# Designing an antibody Fv against a Xenorhabdus DUF2622 protein

The target is a DUF2622 domain-containing protein from Xenorhabdus, possibly one domain of it.

Target sequence: MASYLIRVELYGTGSDGYEKLHKRMTANQFSQSIRFPNGKWHRLPSGTYIGSSSMESIELAEKIRSMATPFSNKDPSIFVCTYSNWSASLYPEKQHTESGSGE

Starting Fv: VH: QVQLVQSGAEVKKPGASVKVSCKASGYTEPNDFSVWVRQAPGQGLEWMGDLYVNEGSAFYSENFKGRVTMTRDTSTSTVYMELSSLRSEDTAVYYCARLQASMRAITHWGQGTLVTVSS VL: DIQMTQSPSSLSASVGDRVTITCQASQDIEDYLSWYQQKPGKAPKLLIYYADILADGVPSRFSGSGSGQDYTLTISSLQPEDFATYYCLQGASPDLTFGQGTKLEIK

The site spans the strands and loop from S33 to R43, the N-terminus, helical T26 and A27, and loop residues including Y83, W86 and E93. Binder residues carry H: (heavy chain) or L: (light chain), target residues have no prefix, and numbering is sequential along each chain.

All structures and outcomes here are a model's predictions, plausible but untested by experiment. Each step modifies, and is compared with, the template: the best design so far.

## Step 1: H:Y52H + L:A92K

Q: What do histidine in CDR-H2 and lysine in CDR-L3 do?

A: The ranking holds level, so the template stays. H:H52 still rests on P37 but loses tyrosine's hydrogen bond to W86. L:K92 gives up packing on H96 and only grazes E93.

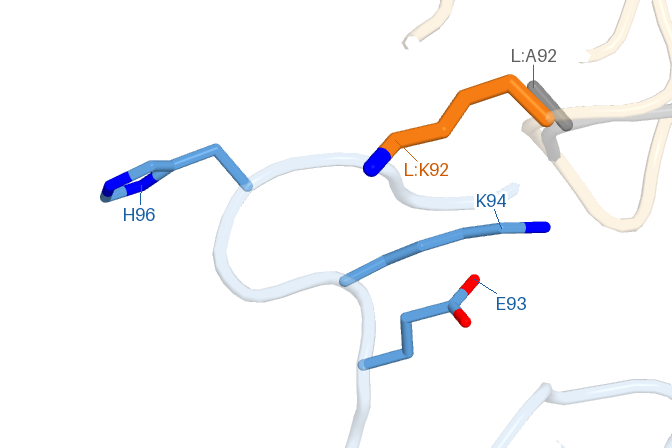
L:A92K near E93, K94 and H96, with the old side chain gray, the new one orange and target residues blue. These views use one predicted model apiece and draw its polar contacts as dashes; the text counts only contacts that most of the models share.

## Step 2: H:R104W

Q: How does tryptophan compare with arginine in CDR-H3?

A: It gives a poorer predicted binder and is dropped. Tryptophan keeps the W41 contact and adds S33, but cannot form arginine's salt bridge with E93. That charge pairing apparently matters more than extra packing.

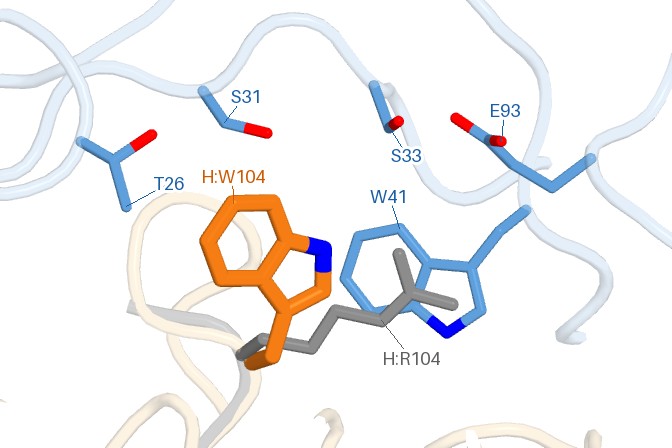
H:R104W beside S33, W41 and E93.

## Step 3: H:N31Y + L:D28G + L:G91S

Q: What follows from changing CDR-H1, CDR-L1 and CDR-L3 together?

A: The design ranks worse and is discarded. H:Y31 trades I34 for Y83 and W86, L:G28 remains peripheral, and the L:S91 backbone hydrogen-bonds to W41. H:F59 loses G39. No single cause can be isolated.

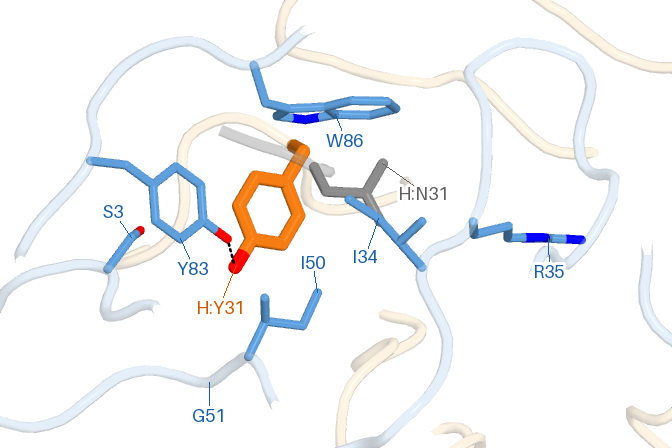
H:N31Y among I34, Y83 and W86.

## Step 4: L:D28S

Q: Does removing this CDR-L1 charge matter?

A: Predicted binding is essentially unchanged, as is the template. Aspartate only brushes K94 and H96, and serine makes no lasting contact, suggesting a marginal position.

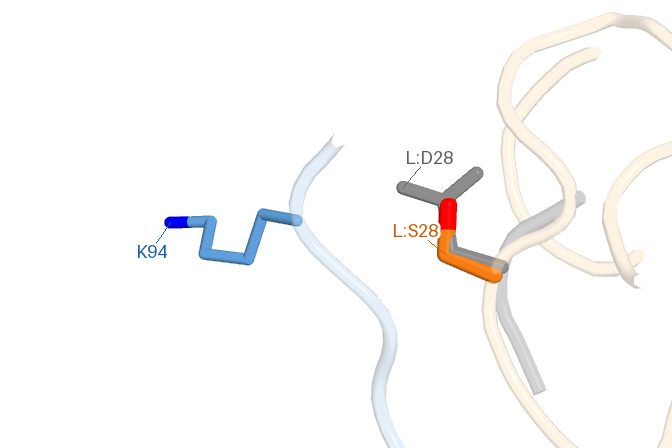
L:D28S near K94.

## Step 5: H:S57E

Q: What does glutamate do in CDR-H2?

A: It makes a better predicted binder, which becomes the template. Local contacts don't explain why, since glutamate touches P37 less than serine does. Elsewhere, L:E30 gains a salt bridge with R43 and H:P30 meets M1, while H:F59 leaves N38 and G39.

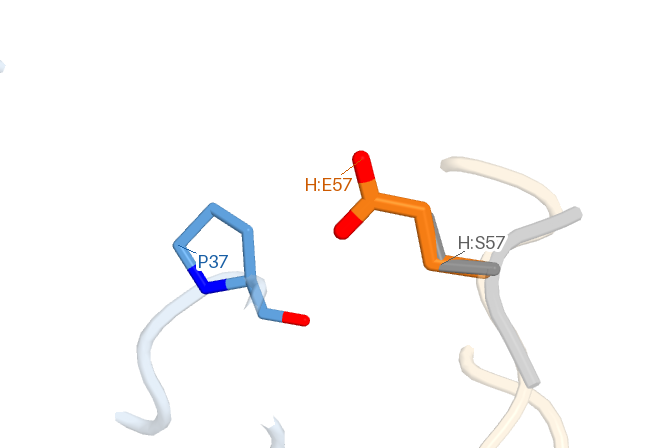
H:S57E near P37, with the old binder overlaid on the new pose.

## Step 6: H:E57W + H:R104Y

Q: How do aromatics fare at these charged positions?

A: By the model, this design is less likely to bind, and it is set aside. The pose shifts, with H:W57 against P37 and H:Y104 against S31, S33 and W41, hydrogen-bonding to the Q32 backbone. The E93 salt bridge disappears again, a plausible but unisolated cause.

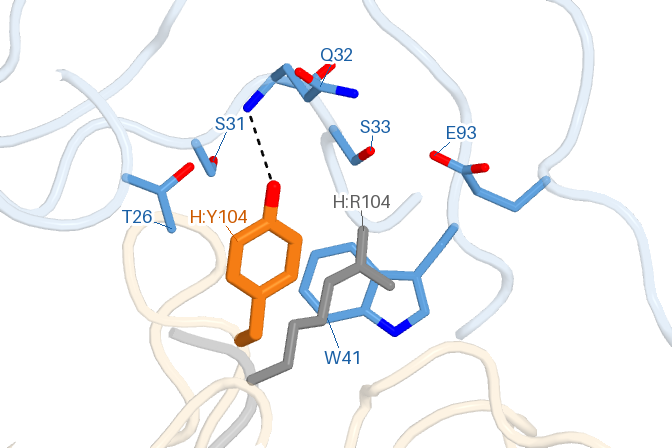
H:R104Y with S31, Q32, S33, W41 and E93.

## Step 7: H:P30R

Q: What happens when arginine replaces this CDR-H1 proline?

A: The rank barely moves, and the template stands. Proline's packing on M1 and S52 gives way to glancing contacts, so it seems dispensable.

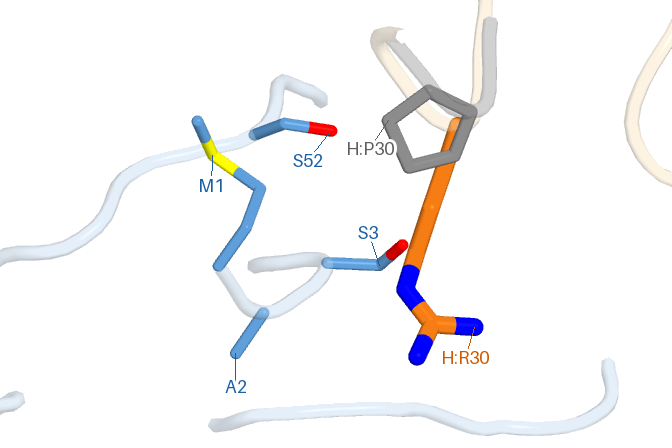
H:P30R near M1, A2, S3 and S52.

## Step 8: H:N31H + L:A92L

Q: What comes of larger side chains in CDR-H1 and CDR-L3?

A: The result is a comparable predicted binder and is not adopted. H:H31 turns faint contacts into packing on G51 and a hydrogen bond to Y83. L:L92, like alanine, hardly reaches W41 or E93.

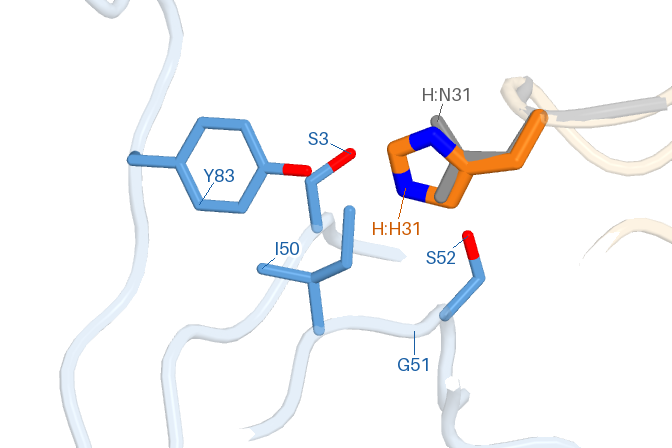
H:N31H beside G51 and Y83.

## Step 9: L:G91L + L:P94S

Q: How does CDR-L3 respond to replacing glycine and proline?

A: The design ranks better, and both substitutions enter the template. In a shifted pose, the L:L91 backbone hydrogen-bonds to W41, which glycine only skims. L:S94 keeps G39, adds K40 and bonds to R35 through its backbone. The loop may now fit these strands better, though neither substitution earns the credit alone.

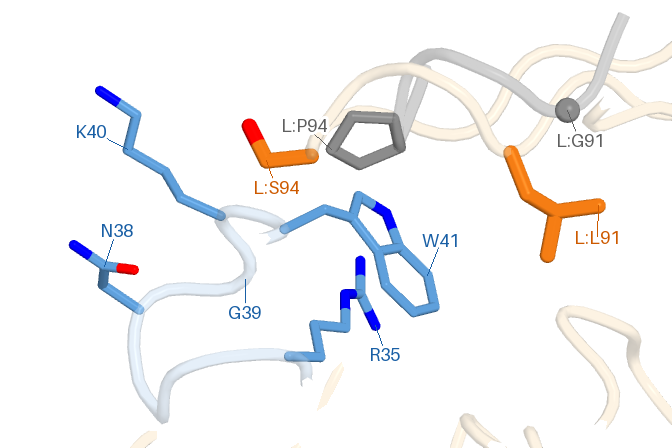
L:P94S and L:G91L alongside R35, G39, K40 and W41.

## Step 10: H:F33Y + L:S93K

Q: What do a hydroxyl in CDR-H1 and a charge in CDR-L3 bring?

A: They yield a poorer predicted binder, so neither is kept. H:Y33 hydrogen-bonds to the R35 and F36 backbone but loses phenylalanine's packing on P37. L:K93 reaches Q95 but loses the backbone bond to W41. Either loss could be responsible.

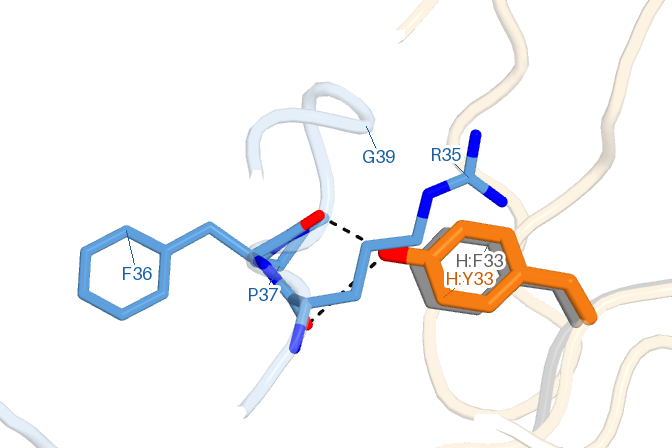
H:F33Y with R35, F36 and P37.

## Step 11: H:R104H + L:S94D

Q: What is the effect of histidine in CDR-H3 with aspartate in CDR-L3?

A: The design ranks far worse and is rejected. L:D94 keeps serine's contacts and adds a salt bridge with K40. H:H104 packs on S33 and W41 without pairing with E93, which now lies near the like-charged L:E30. Losing arginine probably contributes, but aspartate's share is unknown.

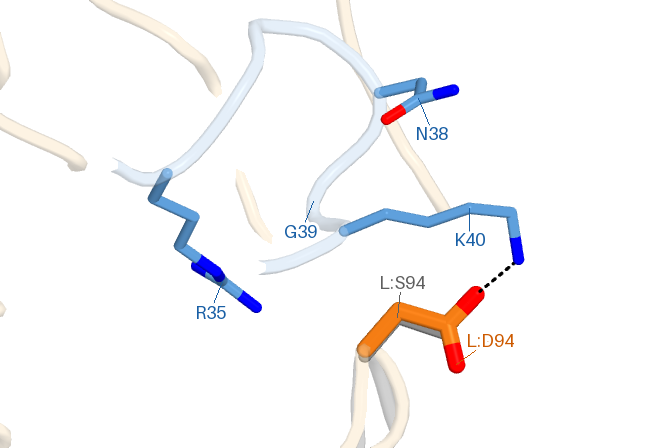
L:S94D near R35, G39 and K40.

## Step 12: H:Y27L

Q: How does leucine compare with this CDR-H1 tyrosine?

A: The two rank about equally, and tyrosine stays. It packs on M1, A2, S3 and S52 and hydrogen-bonds to both serines, whereas leucine holds no stable contact. An extensive contact patch can apparently contribute little.

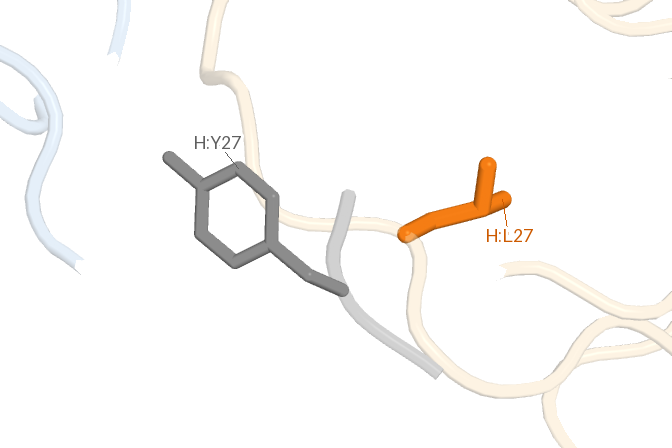
H:Y27L, with the old binder overlaid on the new pose and no target residue close enough to draw.

## Step 13: H:Y27L + H:R104A + L:L91I

Q: What if that leucine comes with substitutions in both third CDRs?

A: Binding becomes less likely in the model, and the template remains. H:L27 touches only M1, while L:I91 keeps its backbone bond to W41 and adds packing. H:A104 retains W41 but loses the E93 salt bridge, and L:Y32 loses hydrogen bonds to R43 and E93. Given step 2, the missing arginine is the main suspect.

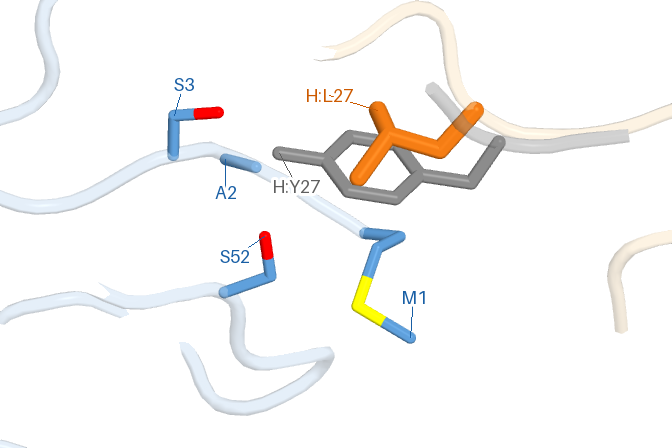
H:Y27L near M1, A2, S3 and S52.

## Step 14: L:Q27I + L:D56Y + L:S94K

Q: What results from a substitution in each light-chain CDR?

A: The ranking is similar, and none is carried forward. L:I27 loses H96, and L:Y56 loses a faint Q29 contact. L:K94 reproduces serine's contacts with R35, G39 and K40, as expected if the backbone does much of the work.

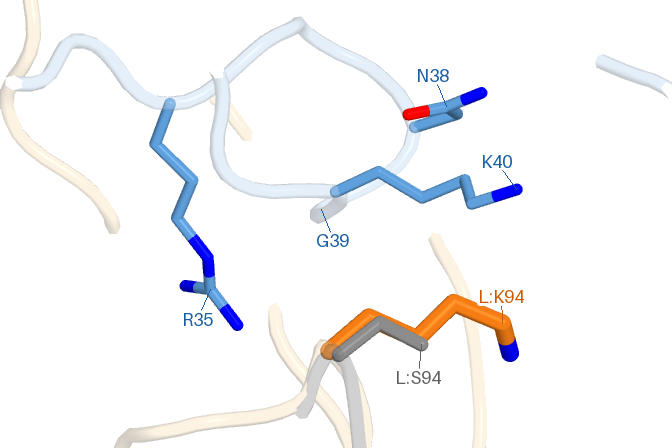
L:S94K beside R35, G39 and K40.

## Step 15: H:E55L + H:F59L + L:I53N

Q: How do leucines in CDR-H2 and asparagine in CDR-L2 fare?

A: This design is more likely to bind, by the model, and becomes the template. H:L55 packs on P37, a nonpolar ring that glutamate only grazes, while H:L59 largely withdraws from R35, N38 and G39. L:N53 moves from T26 to A27, and framework L:Y49 gains hydrogen bonds to the backbone of both. This helix contact may help, but the contributions cannot be separated.

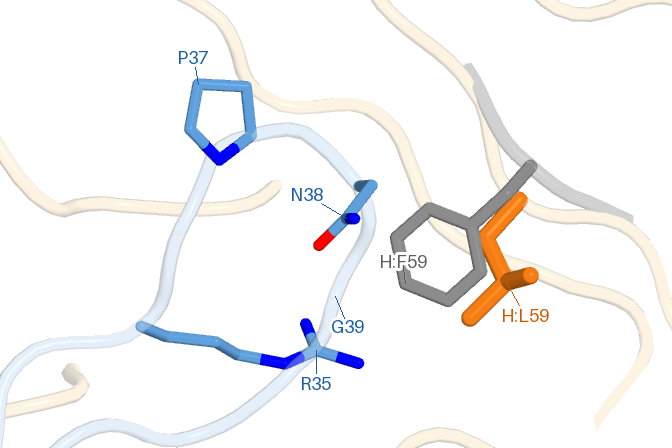
H:F59L near R35, P37, N38 and G39.

## Step 16: H:L55T + L:A92Y + L:S93Y

Q: What do threonine in CDR-H2 and tyrosines in CDR-L3 change?

A: Predicted binding stays much the same, so the template is retained. H:T55 loosens the P37 contact. L:Y92, unlike alanine, hydrogen-bonds along K94 to H96, and L:Y93 adds Q95 while keeping its backbone bond to W41. Gains and losses may cancel, or both may be minor.

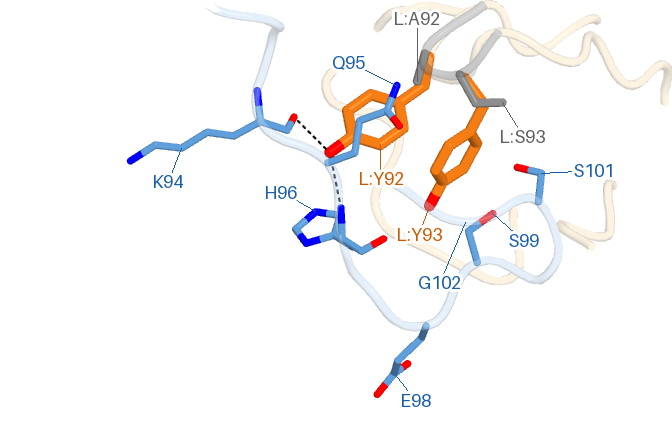
L:A92Y and L:S93Y with K94, Q95 and H96.

## Step 17: L:Y50F

Q: Does this CDR-L2 hydroxyl matter?

A: The design ranks about level and does not replace the template. Phenylalanine keeps the packing on T26, and the lost hydrogen bond to S31 appears expendable.

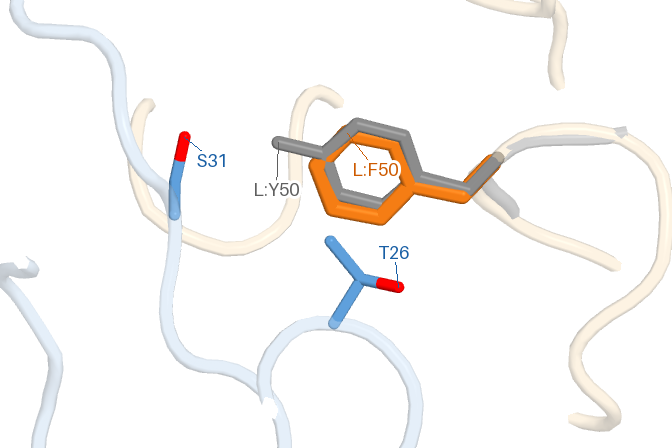
L:Y50F beside T26 and S31.

## What this target wants

The best design comes from step 15 and carries H:E55L + H:S57E + H:F59L + L:I53N + L:G91L + L:P94S. It is a far better predicted binder than the start, with a confidently modelled interface.

Final Fv: VH: QVQLVQSGAEVKKPGASVKVSCKASGYTEPNDFSVWVRQAPGQGLEWMGDLYVNLGEALYSENFKGRVTMTRDTSTSTVYMELSSLRSEDTAVYYCARLQASMRAITHWGQGTLVTVSS VL: DIQMTQSPSSLSASVGDRVTITCQASQDIEDYLSWYQQKPGKAPKLLIYYADNLADGVPSRFSGSGSGQDYTLTISSLQPEDFATYYCLQLASSDLTFGQGTKLEIK

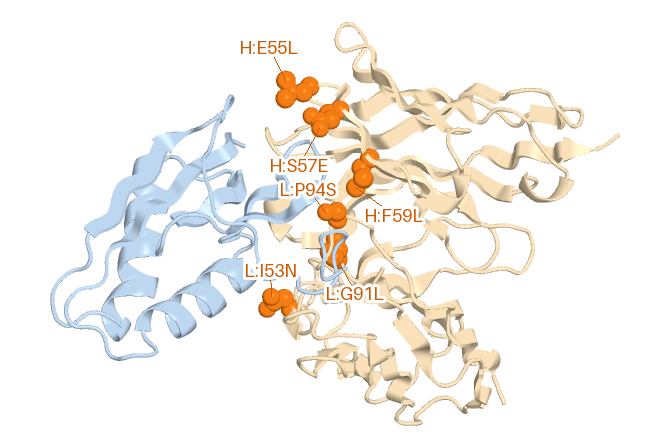
The final complex, with the target pale blue, the binder pale orange and substituted side chains as orange spheres.

The predictions most clearly favor arginine at H:104, packing on W41 and pairing with E93. Every design replacing it ranks worse, though only tryptophan is tested alone.

They also favor glutamate over serine at H:57 and, with less certainty, nonpolar surface around P37 from H:F33, H:Y52 and H:L55. CDR-L3 positions 91, 93 and 94 supply backbone hydrogen bonds to W41 and R35, so their side chains should preserve that fit. L:Y49 and L:N53 meet the helix. The H:D50 salt bridge with R35 and the packing of H:L99 and H:A101 on W41 appear in both the starting and final designs but are untested.

H:27, H:30, L:28 and the L:Y50 hydroxyl tolerate the changes tried. The predictions argue against combining H:F33Y with L:S93K, and above all against giving up the E93 salt bridge for contacts elsewhere.